Fitting a minibinder to the loops of alpha-toxin Bot9

How can a bundle of helices cover greasy side chains without stranding the polar groups between them? That is the problem posed by this site on alpha-toxin Bot9, from the scorpion Buthus occitanus tunetanus. Its loops mix leucines and tryptophans with backbone groups that need hydrogen-bond partners once water is pushed away.

The target sequence is: AEIKVRDGYIVYPNNCVYHCGLNPYCNDLCTKNGAKSGYCQWLTKWGNACYCYALPEKVPIKDPSYKCYS

The starting 92-residue minibinder is: NSLLQAEREVIVLVIVARRLLREVESGEISEAEFKARIDALGAKFSTADAKERVEKIKATPPAEVRQLLELSRAYFRALAEKFGKAEEFDRN

Predicted structure:
Amino acid sequence: AEIKVRDGYIVYPNNCVYHCGLNPYCNDLCTKNGAKSGYCQWLTKWGNACYCYALPEKVPIKDPSYKCYS
Amino acid sequence: NSLLQAEREVIVLVIVARRLLREVESGEISEAEFKARIDALGAKFSTADAKERVEKIKATPPAEVRQLLELSRAYFRALAEKFGKAEEFDRN
């Protein structure tokens, strides 16, 4: 299959977001994982979380129907 | 550099916001006073990142600000430690 991408909150394997304070941190995290770009979205329902644009499907994004498993 | 200054300003914002949230929760200040003090703090900031976050906090009900910042507590605690402000952070 071709490389498919979508936008979303990049997560650890346990469905927990990457918390952040500043846009460059998230842009670096997202692009290192193959995304086009990213930024730090403040005050989401999961806190201040990194959001990625065009993230490869092999990298998980937040599934809002599941909790963060610590 | 400009990233380091943005980090410094954002952690100051978070530390001050956490203290002011305690005062709102105790009834010492109103929500309007909270927003006014956050706005006054923002006027001292130089980076766009910090100023944007000031506006986001002002636009959000204080109880929600508390809840949502606590979800990111570990990130901000680590940032506070980087700038030698962990004790100030932990106080509230």
């Amino acid at each position: 299959a071709e490389i498919k991408v979508r936008d979303g909150y990049i997560v650890y394997p346990n469905n927990c977001v990457y918390h952040c304070g500043l846009n460059p941190y998230c842009n670096d995290l997202c692009t290192k994982n193959g995304a086009k770009s990213g930024y730090c979205q403040w005050l989401t329902k999961w806190g201040n979380a990194c959001y990625c644009y065009a993230l490869p499907e092999k990298v998980p994004i937040k599934d809002p129907s599941y909790k963060c498993y610590s | 550099n400009s990233l380091l200054q943005a980090e410094r300003e954002v952690i100051v914002l978070v530390i001050v916001a956490r203290r002011l949230l305690r005062e709102v929760e105790s009834g010492e200040i109103s929500e309007a006073e909270f927003k006014a003090r956050i706005d006054a703090l923002g006027a001292k900031f130089s980076t766009a990142d910090a100023k944007e976050r000031v506006e986001k906090i002002k636009a959000t009900p204080p109880a929600e600000v508390r809840q949502l910042l606590e979800l990111s507590r570990a990130y901000f605690r680590a940032l506070a430690e980087k700038f030698g402000k962990a004790e100030e952070f932990d106080r509230n």

All structures and binding outcomes here are computed, not measured. Each mutant is compared with the baseline, the best design so far.

Binder Arg53, in helix 3, hydrogen-bonds to the target's Asn23 and Cys40 backbone and rests against its Trp42. What does Arg53Lys do to the interaction?

Prediction: It tightens the interaction, and Lys53 enters the baseline. Lysine keeps all three contacts, while binder Asp49 gains hydrogen bonds to the side chain and backbone of target Asn23. The slimmer lysine may give its neighbour room to settle.

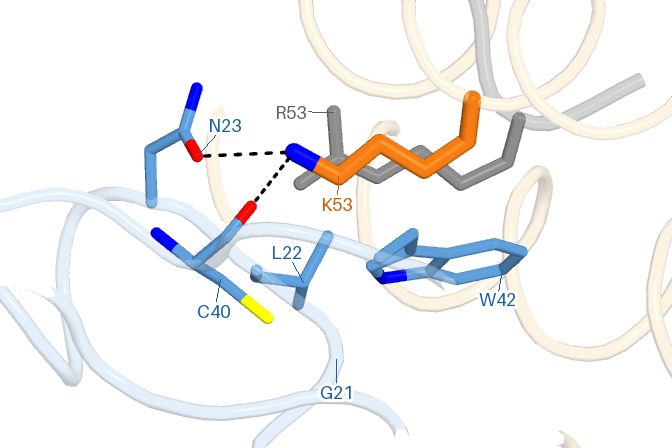
Arg53Lys near target Asn23, Cys40 and Trp42, with the old side chain gray, the new one orange and target residues blue. Only one of the repeated predictions is pictured each time, with dashes for its possible hydrogen bonds; the text goes by what most predictions agree on, which may be fewer bonds.

Binder Asp49 touches target Leu22 and Asn23, Lys53 bridges target Asn23, Cys40 and Trp42, and Phe76 in helix 4 meets target Gly21, Trp42 and Asn48. Do Asp49Phe, Lys53Tyr and Phe76Leu make the binder stickier?

Prediction: No, far less sticky, so the baseline stays. No reliable bound arrangement emerges. Putting rings in place of two hydrogen-bonding residues is a plausible cause, though this mutant cannot separate the replacements.

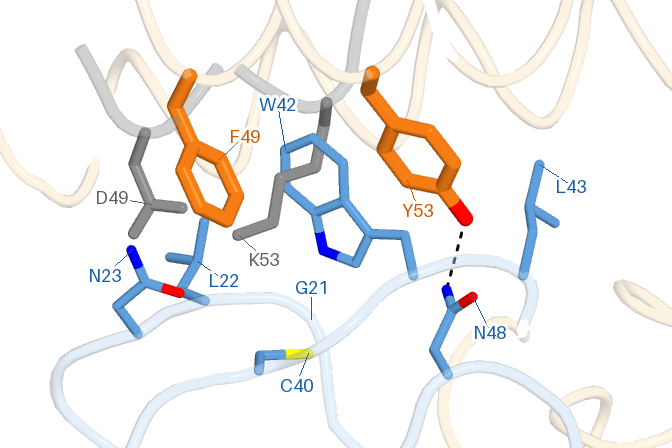
Asp49Phe and Lys53Tyr with target Leu22, Asn23, Cys40 and Trp42.

In helix 4, binder Leu71 lies against target Trp46 and Gly47, and its backbone hydrogen-bonds to target His19. Is Leu71Gln harmful or helpful to the complex?

Prediction: Roughly neutral, and leucine stays. Glutamine preserves those contacts and adds a hydrogen bond to the target's Gly47 backbone. Binder Asp49 and Tyr75 each lose a hydrogen bond, perhaps cancelling the gain.

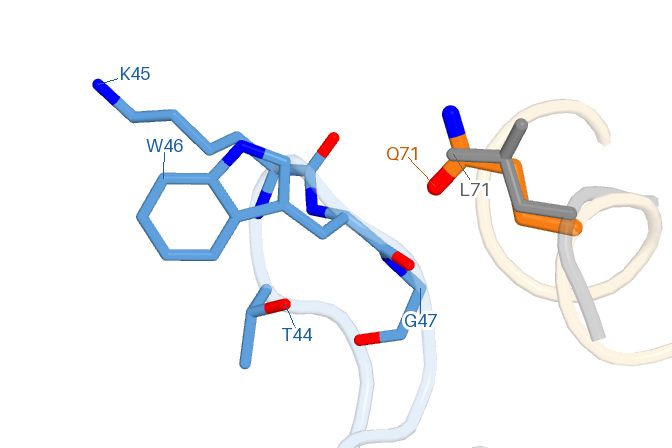
Leu71Gln beside target Lys45, Trp46 and Gly47.

One turn along, binder Tyr75 covers target His19, Cys20 and Gly21, hydrogen-bonding to that glycine's backbone. Should Tyr75Val be avoided?

Prediction: No, it boosts binding greatly and joins the baseline. Valine touches only target His19 and Cys20. Binder Leu71 loses its bond to target His19, but binder Ser72 gains one and settles against target Asn48, while binder Leu69 reaches target Trp42. A smaller side chain probably lets helix 4 seat better.

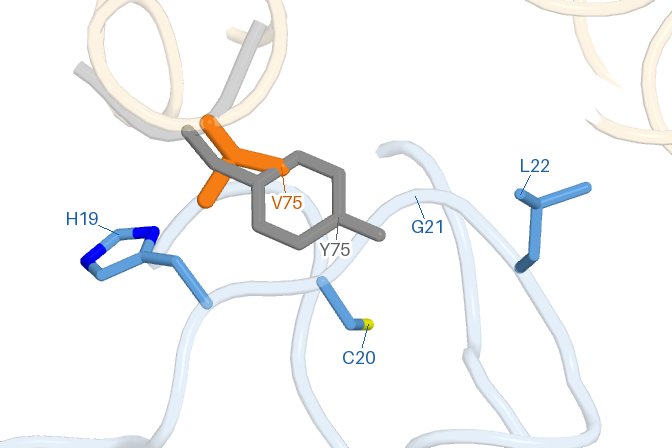
Tyr75Val beside target His19, Cys20 and Gly21.

In helix 1, binder Glu7 touches target Leu22 and binder Leu13 touches target Trp42. Binder Val75 sits on target His19 and Cys20. Do Glu7Phe, Leu13Ile and Val75Ile weaken or strengthen binding?

Prediction: They weaken it sharply and are dropped. The helix 1 positions keep their partners, but Ile75 loses target His19, and binder Val14 and Leu69 lose target Trp42. Extra bulk at 75 may unseat the helix, although either other replacement could be responsible.

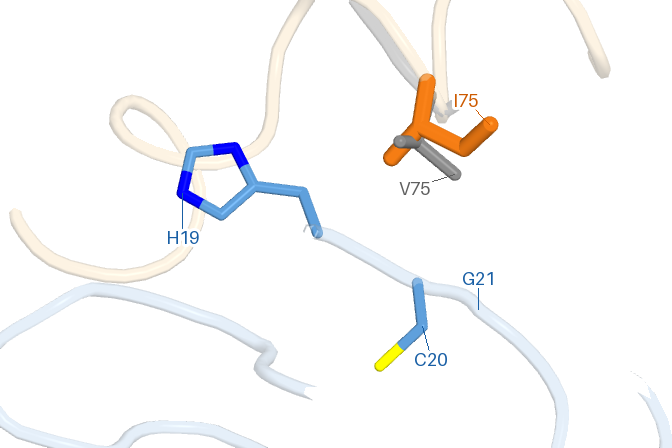
Val75Ile with target His19, Cys20 and Gly21.

Binder Leu4, in helix 1, has no lasting target contact. Binder Asp49 engages target Leu22 and Asn23, and Leu68 in helix 4 leans on target Leu43 and Lys45. Do Leu4Glu, Asp49Glu and Leu68Phe improve or worsen binding?

Prediction: They improve it slightly, and all three enter the baseline. Glu4 still has no steady partner, Glu49 keeps the aspartate's contacts, and Phe68 adds target Thr44. The broader ring may cover the loop better, but no single replacement can be credited.

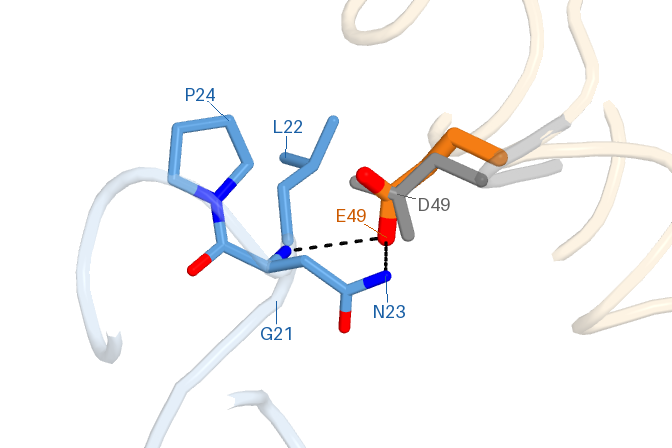
Asp49Glu near target Leu22, Asn23 and Pro24.

Binder Leu13 contacts target Trp42. Target Leu43 is touched by binder Thr60, in a loop, and grazed by binder Val65, in helix 4. What do Leu13Val, Thr60Trp and Val65Ile do to the interaction?

Prediction: They loosen it greatly, leaving the baseline unchanged. Each position keeps its partner, yet binder Val14 loses target Trp42, Phe68 loses target Leu43, and Glu49 loses a bond to target Asn23. The combined size changes may shift the binder on the site.

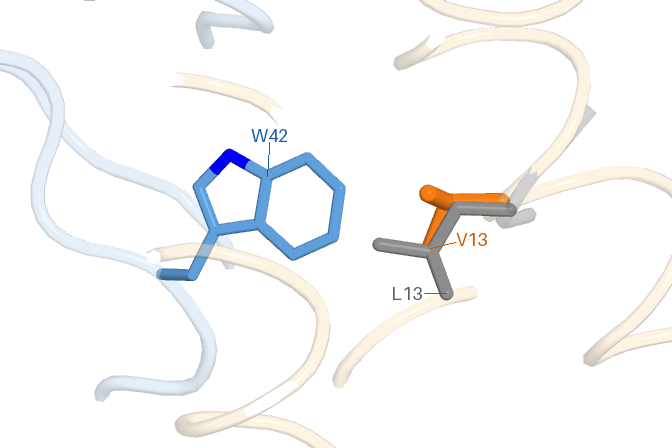
Leu13Val beside target Trp42.

Binder Leu71 still rests on target Trp46 and Gly47. Does Leu71His make the binder stickier?

Prediction: No, much less sticky, so leucine remains. Histidine trades that packing for a hydrogen bond to the target's Trp46 backbone, and binder Glu49 and Glu52 each lose a bond to target Asn23. Since glutamine is tolerated here, the rigid ring seems a likelier problem than polarity.

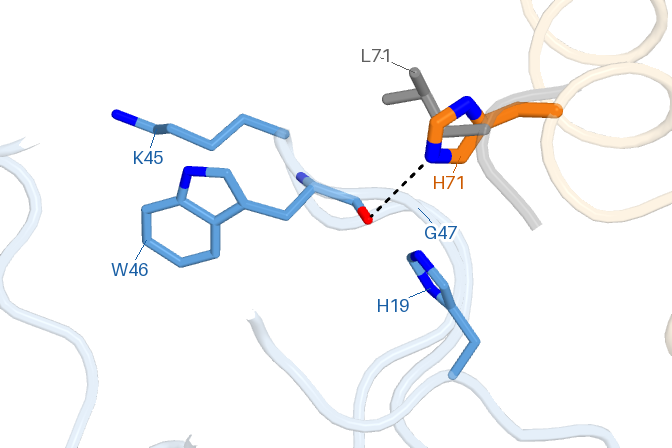
Leu71His with target His19, Trp46 and Gly47.

Binder Lys53 links target Asn23, Cys40 and Trp42. In helix 4, Leu69 meets target Leu43, and Leu71 meets target Trp46 and Gly47. Are Lys53Val, Leu69Trp and Leu71Tyr harmful or helpful?

Prediction: Very harmful, and none is kept. Trp69 adds target Trp42 and Tyr71 adds target Lys45, but Val53 loses both of lysine's hydrogen bonds, and binder Glu49 releases target Leu22 and the Asn23 backbone. The polar losses may outweigh the added contact, or the rings may crowd the interface.

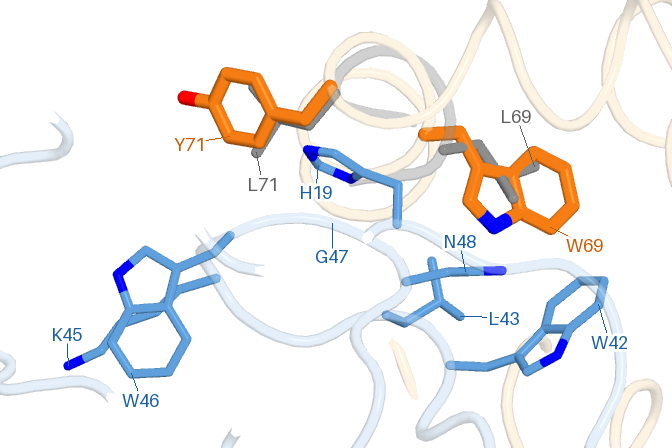
Leu71Tyr and Leu69Trp among target Trp42, Leu43, Lys45, Trp46 and Gly47.

Binder Phe68 spans target Leu43, Thr44 and Lys45. Should Phe68Asn be avoided?

Prediction: Yes, binding drops steeply, and phenylalanine stays. Asparagine hydrogen-bonds to the target backbone at Leu43 and Thr44 and touches target Leu43 and Gly47, while contacts with target Trp42 and Asn23 thin out elsewhere. With leucine and phenylalanine both workable, this position seems to need nonpolar cover. New hydrogen bonds may merely replace those made with water.

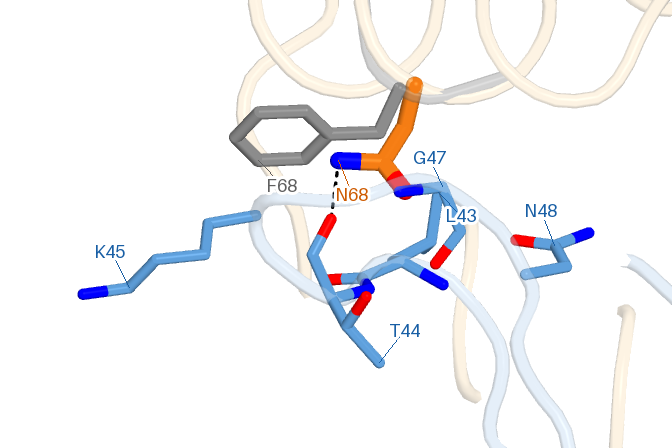
Phe68Asn against target Leu43, Thr44, Lys45 and Gly47.

Binder Phe76 nestles among target Gly21, Trp42 and Asn48. Does Phe76Leu alone weaken or strengthen binding?

Prediction: Neither; it holds steady, as does the baseline. Leucine only brushes those residues and target Cys20, and two hydrogen bonds disappear elsewhere, but binder Leu79 now meets target Leu22, possibly compensating. This suggests that the earlier mutant containing Phe76Leu suffers mainly from its replacements at 49 and 53.

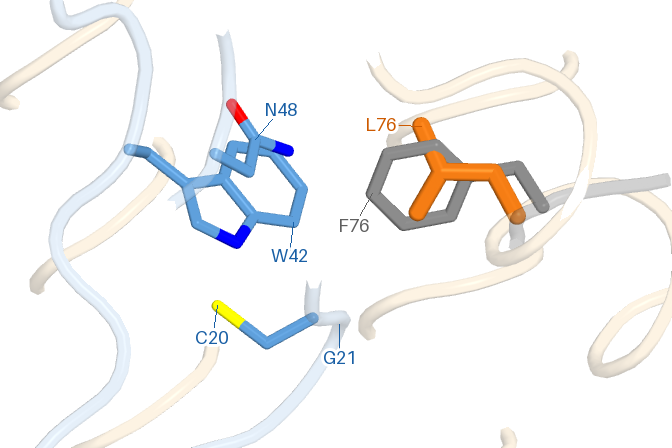
Phe76Leu with target Cys20, Gly21, Trp42 and Asn48.

Binder Ile57, in helix 3, touches target Trp42. In helix 4, Ser72 hydrogen-bonds to the target's His19 and Asn48 backbone, and Leu79 skims target Leu22. Do Ile57Trp, Ser72Gln and Leu79Phe improve or worsen binding?

Prediction: They worsen it severely and are discarded. The binder cannot be placed on the target with confidence. All three side chains grow, so crowding is possible, but there are no dependable contacts to confirm it.

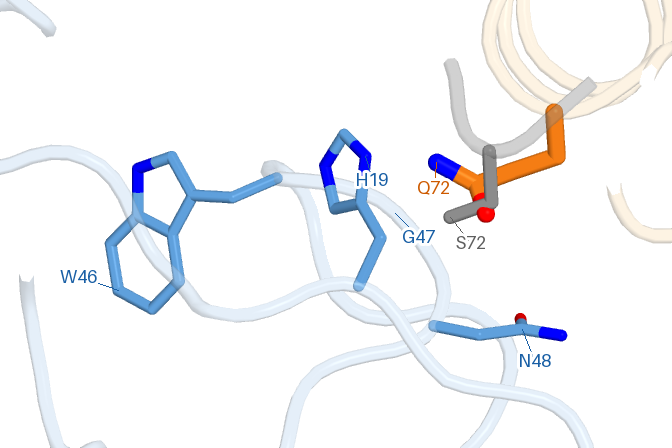
Ser72Gln near target His19, Trp46, Gly47 and Asn48.

Binder Val65 makes only glancing contact with target Leu43. What does Val65Ala do to the interaction?

Prediction: Nothing notable; the interaction holds and valine stays. Alanine grazes the same residue, suggesting that this position contributes little.

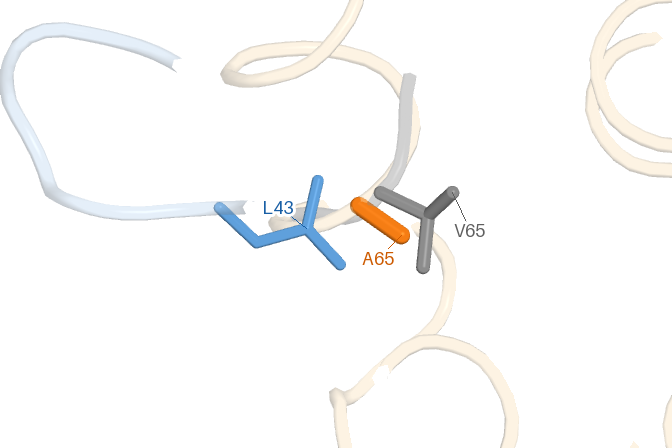
Val65Ala beside target Leu43.

Binder Thr60 rests against target Leu43 from its loop. Does Thr60Val make the binder stickier?

Prediction: No, about equally sticky, and threonine stays. The similarly shaped valine keeps the contact, so the hydroxyl appears dispensable. Some contacts vanish elsewhere without evident cost, including the bond from binder Lys53 to target Cys40.

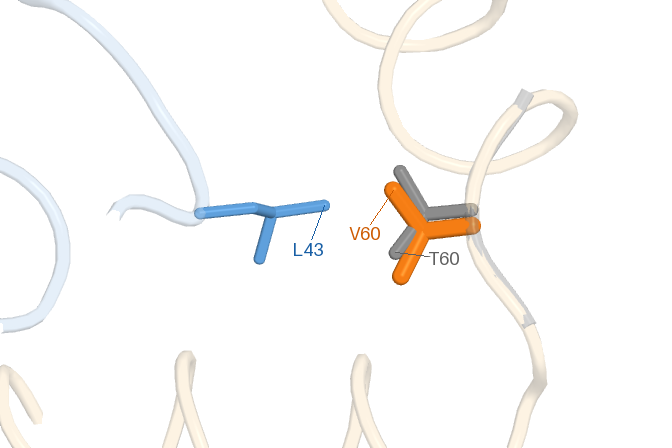
Thr60Val beside target Leu43.

The best design carries Leu4Glu, Asp49Glu, Arg53Lys, Leu68Phe and Tyr75Val. It is predicted to bind far better than the start, with a confidently modelled interface.

Its sequence is: NSLEQAEREVIVLVIVARRLLREVESGEISEAEFKARIDALGAKFSTAEAKEKVEKIKATPPAEVRQFLELSRAVFRALAEKFGKAEEFDRN

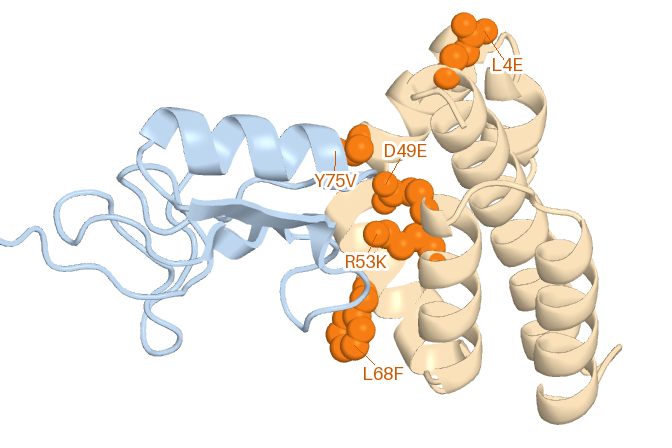
The final complex, with the target pale blue, the binder pale orange and side chains that differ from the start as orange spheres.

The predictions favor a largely nonpolar cradle around target Trp42 and Leu43, formed by binder Val10, Leu13, Val14, Ile57, Phe68, Leu69 and Phe76. Beside it, they favor hydrogen-bond partners for target Asn23, with lysine at binder position 53 and an acidic residue at 49. Along helix 4, they favor a sizeable hydrophobic side chain at 68, leucine or glutamine at 71, and compact valine at 75, with Ser72 bonding to target His19 and Asn48. Binder positions 60, 65 and 76 tolerate modest replacements.

The modelling argues against histidine at 71 and asparagine at 68 and, less directly, against stripping the charged side chains from 49 and 53 or enlarging several interface residues at once. On these loops, overall fit appears to matter more to predicted binding than any one added hydrogen bond.